# Designing a nanobody against an SMI1/KNR4 family protein

Our target is an SMI1/KNR4 family protein from Collinsella aerofaciens.

Here is its sequence: MSDVYQGLSGLPNFRCLGAADSGAITEAEAKLGLSFSKEYRSYLESCSFASVNGHELTGICKSPRLDVVGATRAERGNWPDIDPAWYVLERTGVDGIVAWQDADGIVYFSIPGSGYMVVCDSLLEYVKR

And here is the starting nanobody, numbered sequentially rather than by an antibody scheme: EVQLLESGGGLVQAGDSLRLSCAASGRTRSLLVMGWFRQAPGKEREFVAAIYFRLGNTYYADSVKGRFTISRDNAKNTVYLQMNSLKPEDTAIYYCAASTSFNPNTVPEKDKYNYWGQGTQVTVSS

Computed backbone of the complex, before any changes:
Amino acid sequence: MSDVYQGLSGLPNFRCLGAADSGAITEAEAKLGLSFSKEYRSYLESCSFASVNGHELTGICKSPRLDVVGATRAERGNWPDIDPAWYVLERTGVDGIVAWQDADGIVYFSIPGSGYMVVCDSLLEYVKR
Amino acid sequence: EVQLLESGGGLVQAGDSLRLSCAASGRTRSLLVMGWFRQAPGKEREFVAAIYFRLGNTYYADSVKGRFTISRDNAKNTVYLQMNSLKPEDTAIYYCAASTSFNPNTVPEKDKYNYWGQGTQVTVSS
């Protein structure tokens, strides 16, 4: 079990679907034209999708709402100034706020009317909020 | 935290050029915007220019458009302000500022900037 998985599994209400295929992860990066953070890739290698501590993370899955490629493409249309290297980490469902992550693991919000802001430095830090 | 260090200020004649630098150190990966404000004696600190790090968009106060150019050296975490065709009214203390937030509609608002340098004096004599 990865350090990311260990951290997630220790948080409330953790649910994890089976690991994503490594080829599917690489294909998702290629489709989006970006690199996932090491932490996000490790998460996908343990869970194709997870929910934990009130968060529903994107992943590699059939659900269009939770699929990282589908979610990122959809939200790029809603956020024209978004960095093309950011992928959607969570569509929060609260006030139109979207959580994004970059290849270095930094998490950002896009907030309607307020723009973009740095939230925290990692997926694990994010889900503890 | 982030520390900002300005350099390049000085005394010049009207019509001259000057280049300001601002080096950022510390937790710089969280920065989304860097820019410049200036404050003349007896006036409020005012926006000059800024650059959005992720896409390279640049923003300028109307009073400096066409004369000033902001740019960034990504490798050095440094932004530059090239100031051409300087006028006596450009005389001010120039402050580097940085933010962990970006909204294109509020770039000129000083309250949106988290970090500030100590300033560098620019004096333009006639």

Every structure and effect on binding is a computer prediction, presumably a reasonable guess, but never a measurement.

## 1. F102Y

We begin in the binder's CDR3, with F102Y. Phe102 rests against target Tyr116, a strand residue, and their backbones share a hydrogen bond.

Once F102Y is introduced, the predicted interaction strengthens, and this variant becomes the current lead. Tyrosine keeps both contacts and adds only a hydroxyl. That may suit the polar surroundings near target Asp81, but no new contact explains the gain.

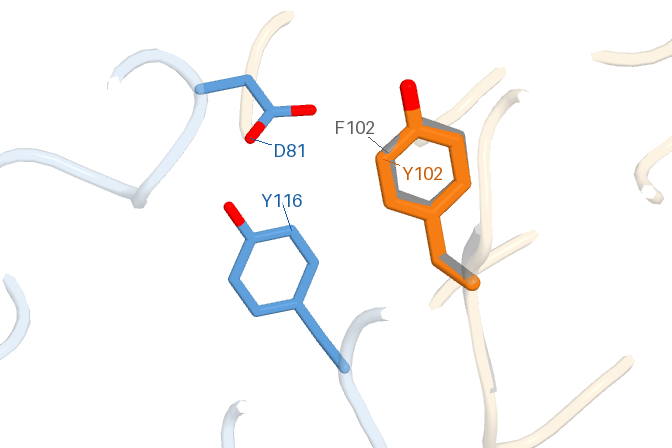
F102Y beside target Asp81 and Tyr116, with the old side chain gray, the new one orange and target residues blue. Throughout, dashed lines are the polar contacts of just the one model drawn; the text follows the consensus of the predictions, so the two can differ.

## 2. Y52T

Now to CDR2, for Y52T. In the current lead, Tyr52 only grazes target Asp81, Asp83, Trp86 and Tyr116.

With Y52T in place, the target is predicted to be engaged less well, so we keep tyrosine. Threonine makes no lasting contact, probably because it is too short. Elsewhere, binder Arg29 gains a salt bridge to target Asp104, which apparently does not compensate.

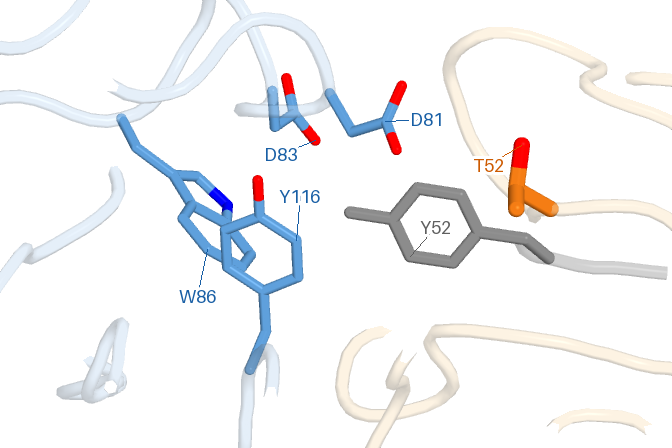
Y52T with target Asp81, Asp83, Trp86 and Tyr116.

## 3. S30Q and P104L

Here we pair S30Q in CDR1 with P104L in CDR3. Ser30 lies against target Val118, while Pro104 brushes target Asp81.

Versus the current lead, the pair is expected to bind worse, and we drop it. Gln30 keeps the Val118 contact and adds a hydrogen bond to target Asp121; Leu104 still only brushes Asp81. So an extra hydrogen bond guarantees nothing. The contacts do not explain the loss, and either replacement could be responsible.

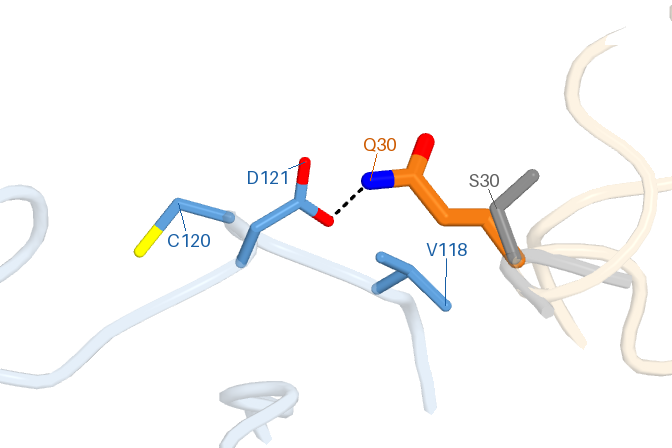
S30Q with target Val118, Cys120 and Asp121.

## 4. S30D and Y52K

This variant combines S30D and Y52K. Ser30, again, touches target Val118, and Tyr52 skims the target's Asp81 loop and Tyr116.

Modelled against the target, it shows a large loss in affinity, and the current lead stands. The binder has no reliable placement, so we cannot read new contacts. Asp30 might be repelled by target Asp121, or lysine might substitute poorly for the ring; we cannot separate the two.

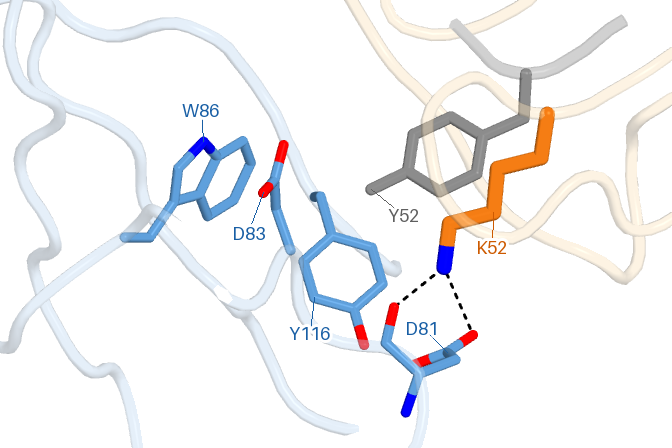
Y52K with target Asp81, Asp83, Trp86 and Tyr116.

## 5. Y52E and S101L

Next come Y52E and S101L. Tyr52 has its light contacts around target Asp81, and Ser101, in CDR3, sits against target Met117.

The predicted outcome is a large loss of affinity, with no convincing complex, so neither is kept. Glutamate would bring negative charge toward two target aspartates, and leucine could crowd the target's strand. Either might be enough.

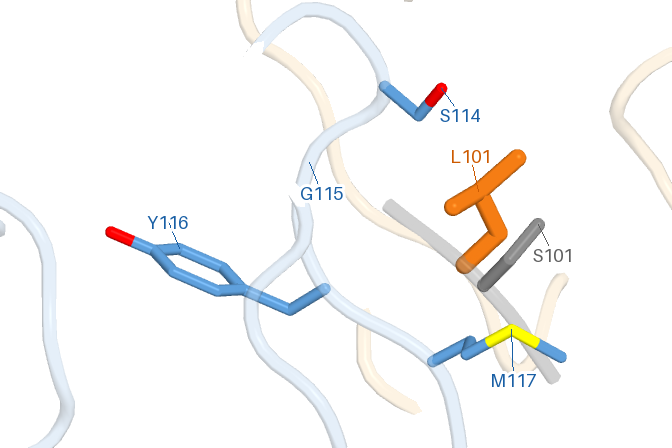
S101L with target Ser114, Gly115, Tyr116 and Met117.

## 6. E109N and N114D

We stay in CDR3 for E109N and N114D. Neither Glu109 nor Asn114 holds a steady contact with the target.

Once both are introduced, the predicted interaction is about the same, and the current lead remains. The new residues make no stable contact either. Moving a negative charge between these positions presumably matters little because both lie outside the interface.

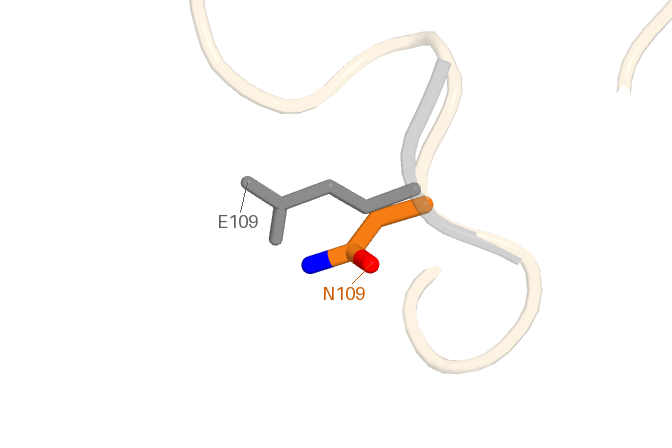
E109N, with no target residue near enough to be drawn.

## 7. Y52F

Y52F removes just the hydroxyl from Tyr52, which lightly touches target Asp81, Asp83, Trp86 and Tyr116.

With Y52F in place, modelled engagement is far worse, and we discard it. The binder no longer settles into a dependable position. The ring alone seems insufficient, and we have a clue why: in the starting design, Tyr52 hydrogen-bonds to the backbone of target Asp81, which phenylalanine's side chain cannot do.

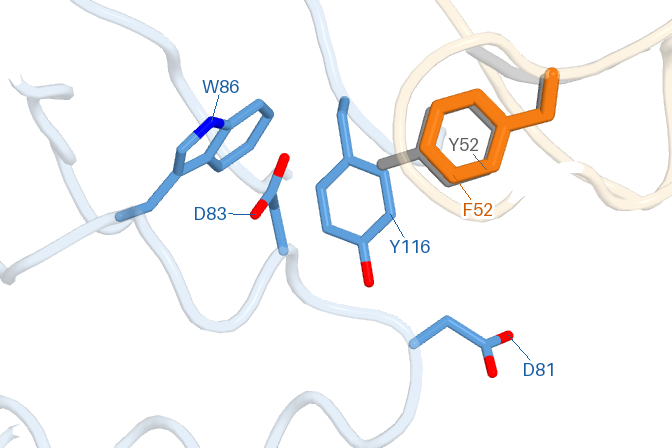
Y52F with target Asp81, Asp83, Trp86 and Tyr116.

## 8. Y102K

With Y102K we return to Tyr102, which meets target Tyr116 through both packing and a backbone hydrogen bond.

Versus the current lead, Y102K is predicted to bind far worse, so tyrosine stays. No trustworthy arrangement emerges. Lysine has the same backbone, which suggests that the pairing needs side-chain support, and that a flexible, charged chain supplies less than a flat ring.

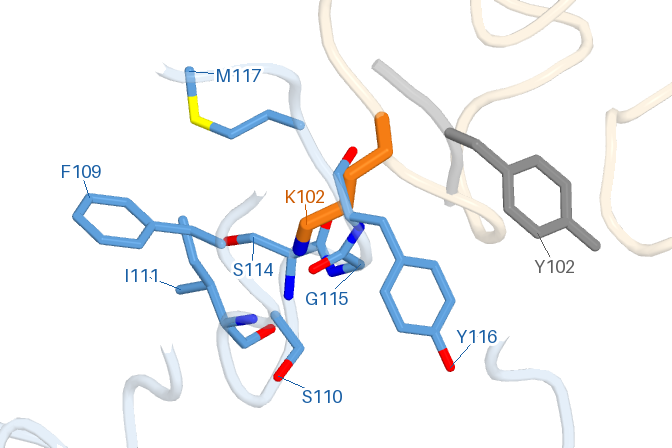
Y102K laid onto the earlier design's pose, near target Ser114, Gly115, Tyr116 and Met117.

## 9. Y52D

Now consider Y52D, replacing the tyrosine that grazes target Asp81, Asp83, Trp86 and Tyr116.

This variant shows a large loss in computed affinity and is set aside. Its position on the target is uncertain. Aspartate is short, normally donates no side-chain hydrogen bond and faces an acidic loop, all plausible liabilities.

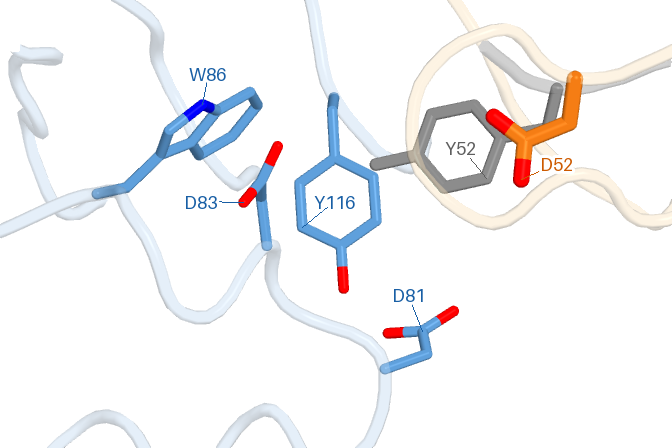
Y52D with target Asp81, Asp83, Trp86 and Tyr116.

## 10. L32K and L55I

Here we make L32K and L55I. In CDR1, Leu32 starts out nestled among target Trp86, Tyr108, Tyr116, Met117 and Val118. In CDR2, Leu55 leans on target Asp81.

The prediction is a large loss of affinity, with no credible binding mode, and both leucines stay. Burying lysine's charge in that hydrophobic patch is the natural suspect, although isoleucine's different branching may contribute.

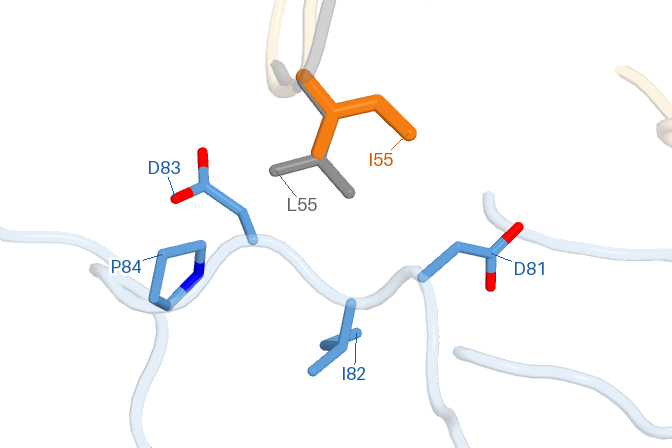
L55I laid onto the earlier design's pose, near target Asp81, Ile82, Asp83 and Pro84.

## 11. S30H

S30H changes only Ser30, the small residue against target Val118.

Once S30H is introduced, the modelled interaction strengthens, and it joins Tyr102 in the current lead. Histidine keeps the Val118 contact and hydrogen-bonds to target Asp121. Its ring plausibly serves both the nonpolar surface and the carboxylate. Remember, though, that glutamine makes the same contacts in variant 3, so either histidine's shape matters or P104L accounts for that loss.

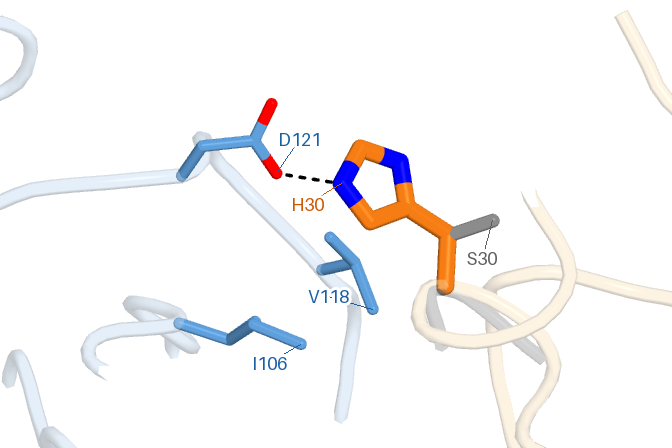
S30H with target Ile106, Val118 and Asp121.

## 12. P104A

P104A replaces the CDR3 proline that just brushes target Asp81.

With P104A in place, the target is predicted to be engaged better, and we carry it forward. Alanine itself hardly touches Asp81, so look at the other binder residues. Tyr52 now hydrogen-bonds to that aspartate's backbone, Tyr102 also bonds to Asp81, and Leu32 gains packing against target Tyr116. Removing proline's constraint, without adding bulk, may let the loops settle more snugly.

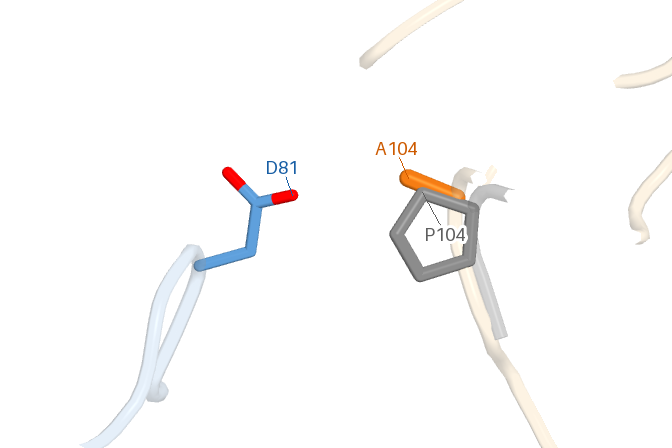
P104A beside target Asp81.

## 13. Y52F

We try Y52F in this new setting, where Tyr52 hydrogen-bonds to the backbone of target Asp81.

Versus the current lead, Y52F is expected to bind far worse, and tyrosine is retained. Phe52 has no steady contact, and binder Tyr102 loses its hold on Asp81 too, although His30 gains packing against target Ile106. The hydroxyl appears to help organize this whole corner of the interface.

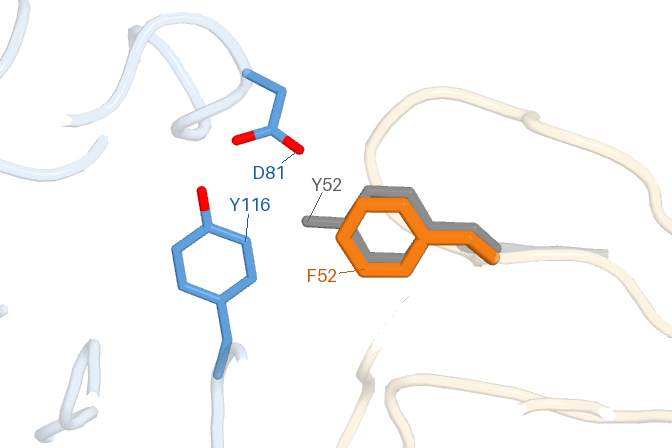
Y52F with target Asp81 and Tyr116.

## 14. Y102L

Next is Y102L. By now Tyr102 lies against both target Asp81 and Tyr116, hydrogen-bonding to the first and pairing backbones with the second.

Modelled against the target, this variant suffers a large loss in affinity and is not kept. We get no dependable complex. Since the original phenylalanine supports one without a hydroxyl, the missing aromatic ring is the likelier cause.

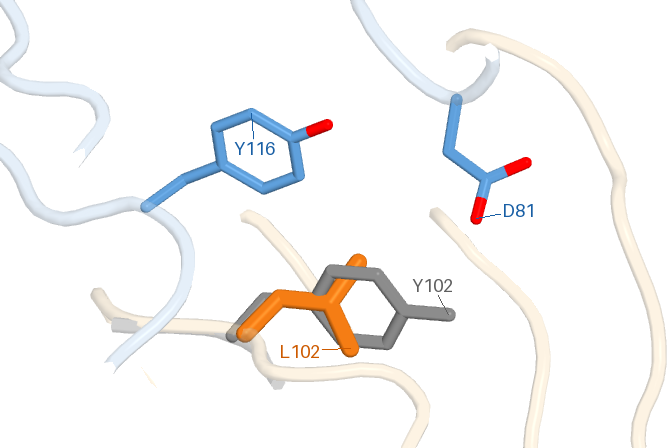
Y102L with target Asp81 and Tyr116.

## 15. R29N and Y52R

Now we combine R29N and Y52R. Arg29, in CDR1, touches target Asp104 and forms a salt bridge with it, while Tyr52 bonds to target Asp81's backbone.

The predicted outcome is a gain of affinity, and both enter the current lead. Asn29 rests against target Ile106, and Arg52 preserves the backbone hydrogen bond. Nearby, binder Leu32 trades target Val118 for Trp86, and Leu55 gains target Asp83 and Pro84. Binder Arg54 loses its Trp86 contact and a salt bridge to target Asp102.

Arginine offers reach, a flat hydrogen-bonding tip and positive charge, which plausibly suit this acidic loop. Still, neither replacement is tested alone, so we cannot assign the credit.

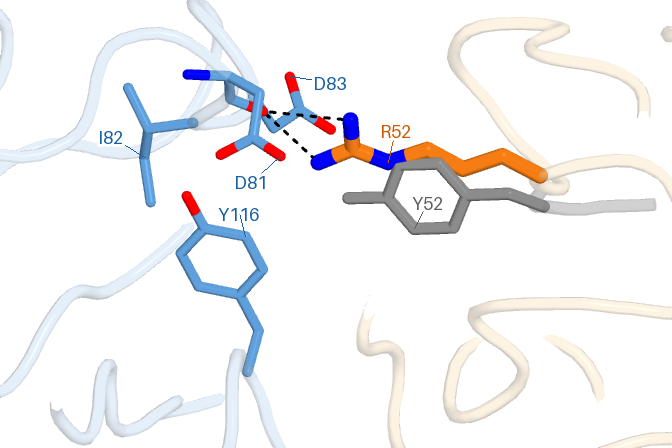
Y52R with target Asp81, Ile82, Asp83 and Tyr116.

## 16. R54E and Y102I

This variant pairs R54E with Y102I. Arg54, in CDR2, lies against target Asp83 in a salt bridge, and Tyr102 keeps its packing and backbone bond with target Tyr116.

Once both are introduced, the predicted interaction weakens sharply, and we keep neither. No reliable placement remains. Glutamate would turn attraction into repulsion, and isoleucine removes the ring, so either could explain the result.

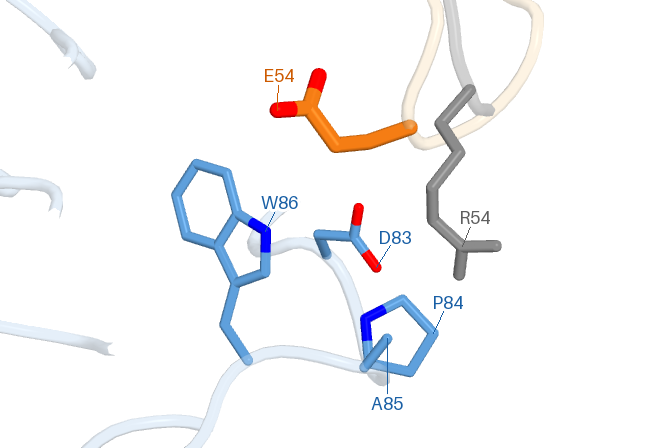
R54E laid onto the earlier design's pose, near target Asp83, Pro84, Ala85 and Trp86.

## What this target wants

Our best design is variant 15, carrying R29N, S30H, Y52R, F102Y and P104A. It is predicted to bind far better than the starting nanobody, with a confidently modelled interface.

Here is its sequence: EVQLLESGGGLVQAGDSLRLSCAASGRTNHLLVMGWFRQAPGKEREFVAAIRFRLGNTYYADSVKGRFTISRDNAKNTVYLQMNSLKPEDTAIYYCAASTSYNANTVPEKDKYNYWGQGTQVTVSS

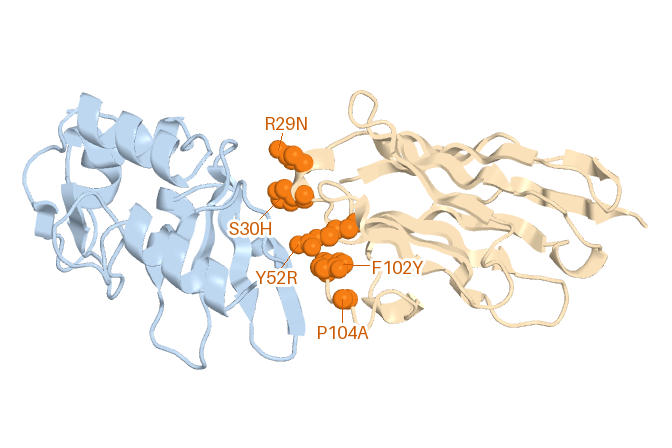
The whole final complex, with the target pale blue, the binder pale orange and side chains that differ from the start as orange spheres.

So what do the predictions favor? Along the target's strand, they favor backbone pairing from binder Thr100 to Val118 and from binder Tyr102 to Tyr116, flanked by Ser101 on target Met117 and Asn103 on target Ser114. Position 102 appears to need an aromatic ring, preferably tyrosine, and a small alanine does better than proline at 104.

In CDR1, the modelled interface has hydrophobic Leu32 against target Trp86, Tyr108 and Tyr116. Histidine is favored at 30, spanning target Ile106, Val118 and Asp121, with binder Asn29 also on Ile106 and Arg27 forming a salt bridge to Asp121.

At the target's acidic loop, the predictions favor a long hydrogen-bond donor at binder position 52: tyrosine, or arginine together with Asn29. Lysine fares badly in its one pairing, so charge alone may not suffice. Beside it, binder Arg54 pairs with target Asp83, and Leu55 covers Asp83 and Pro84.

They argue against short side chains or phenylalanine at 52, and against losing the ring at 102. More tentatively, since the evidence comes mostly from paired replacements, avoid acidic residues facing the target's aspartates and a buried charge at 32.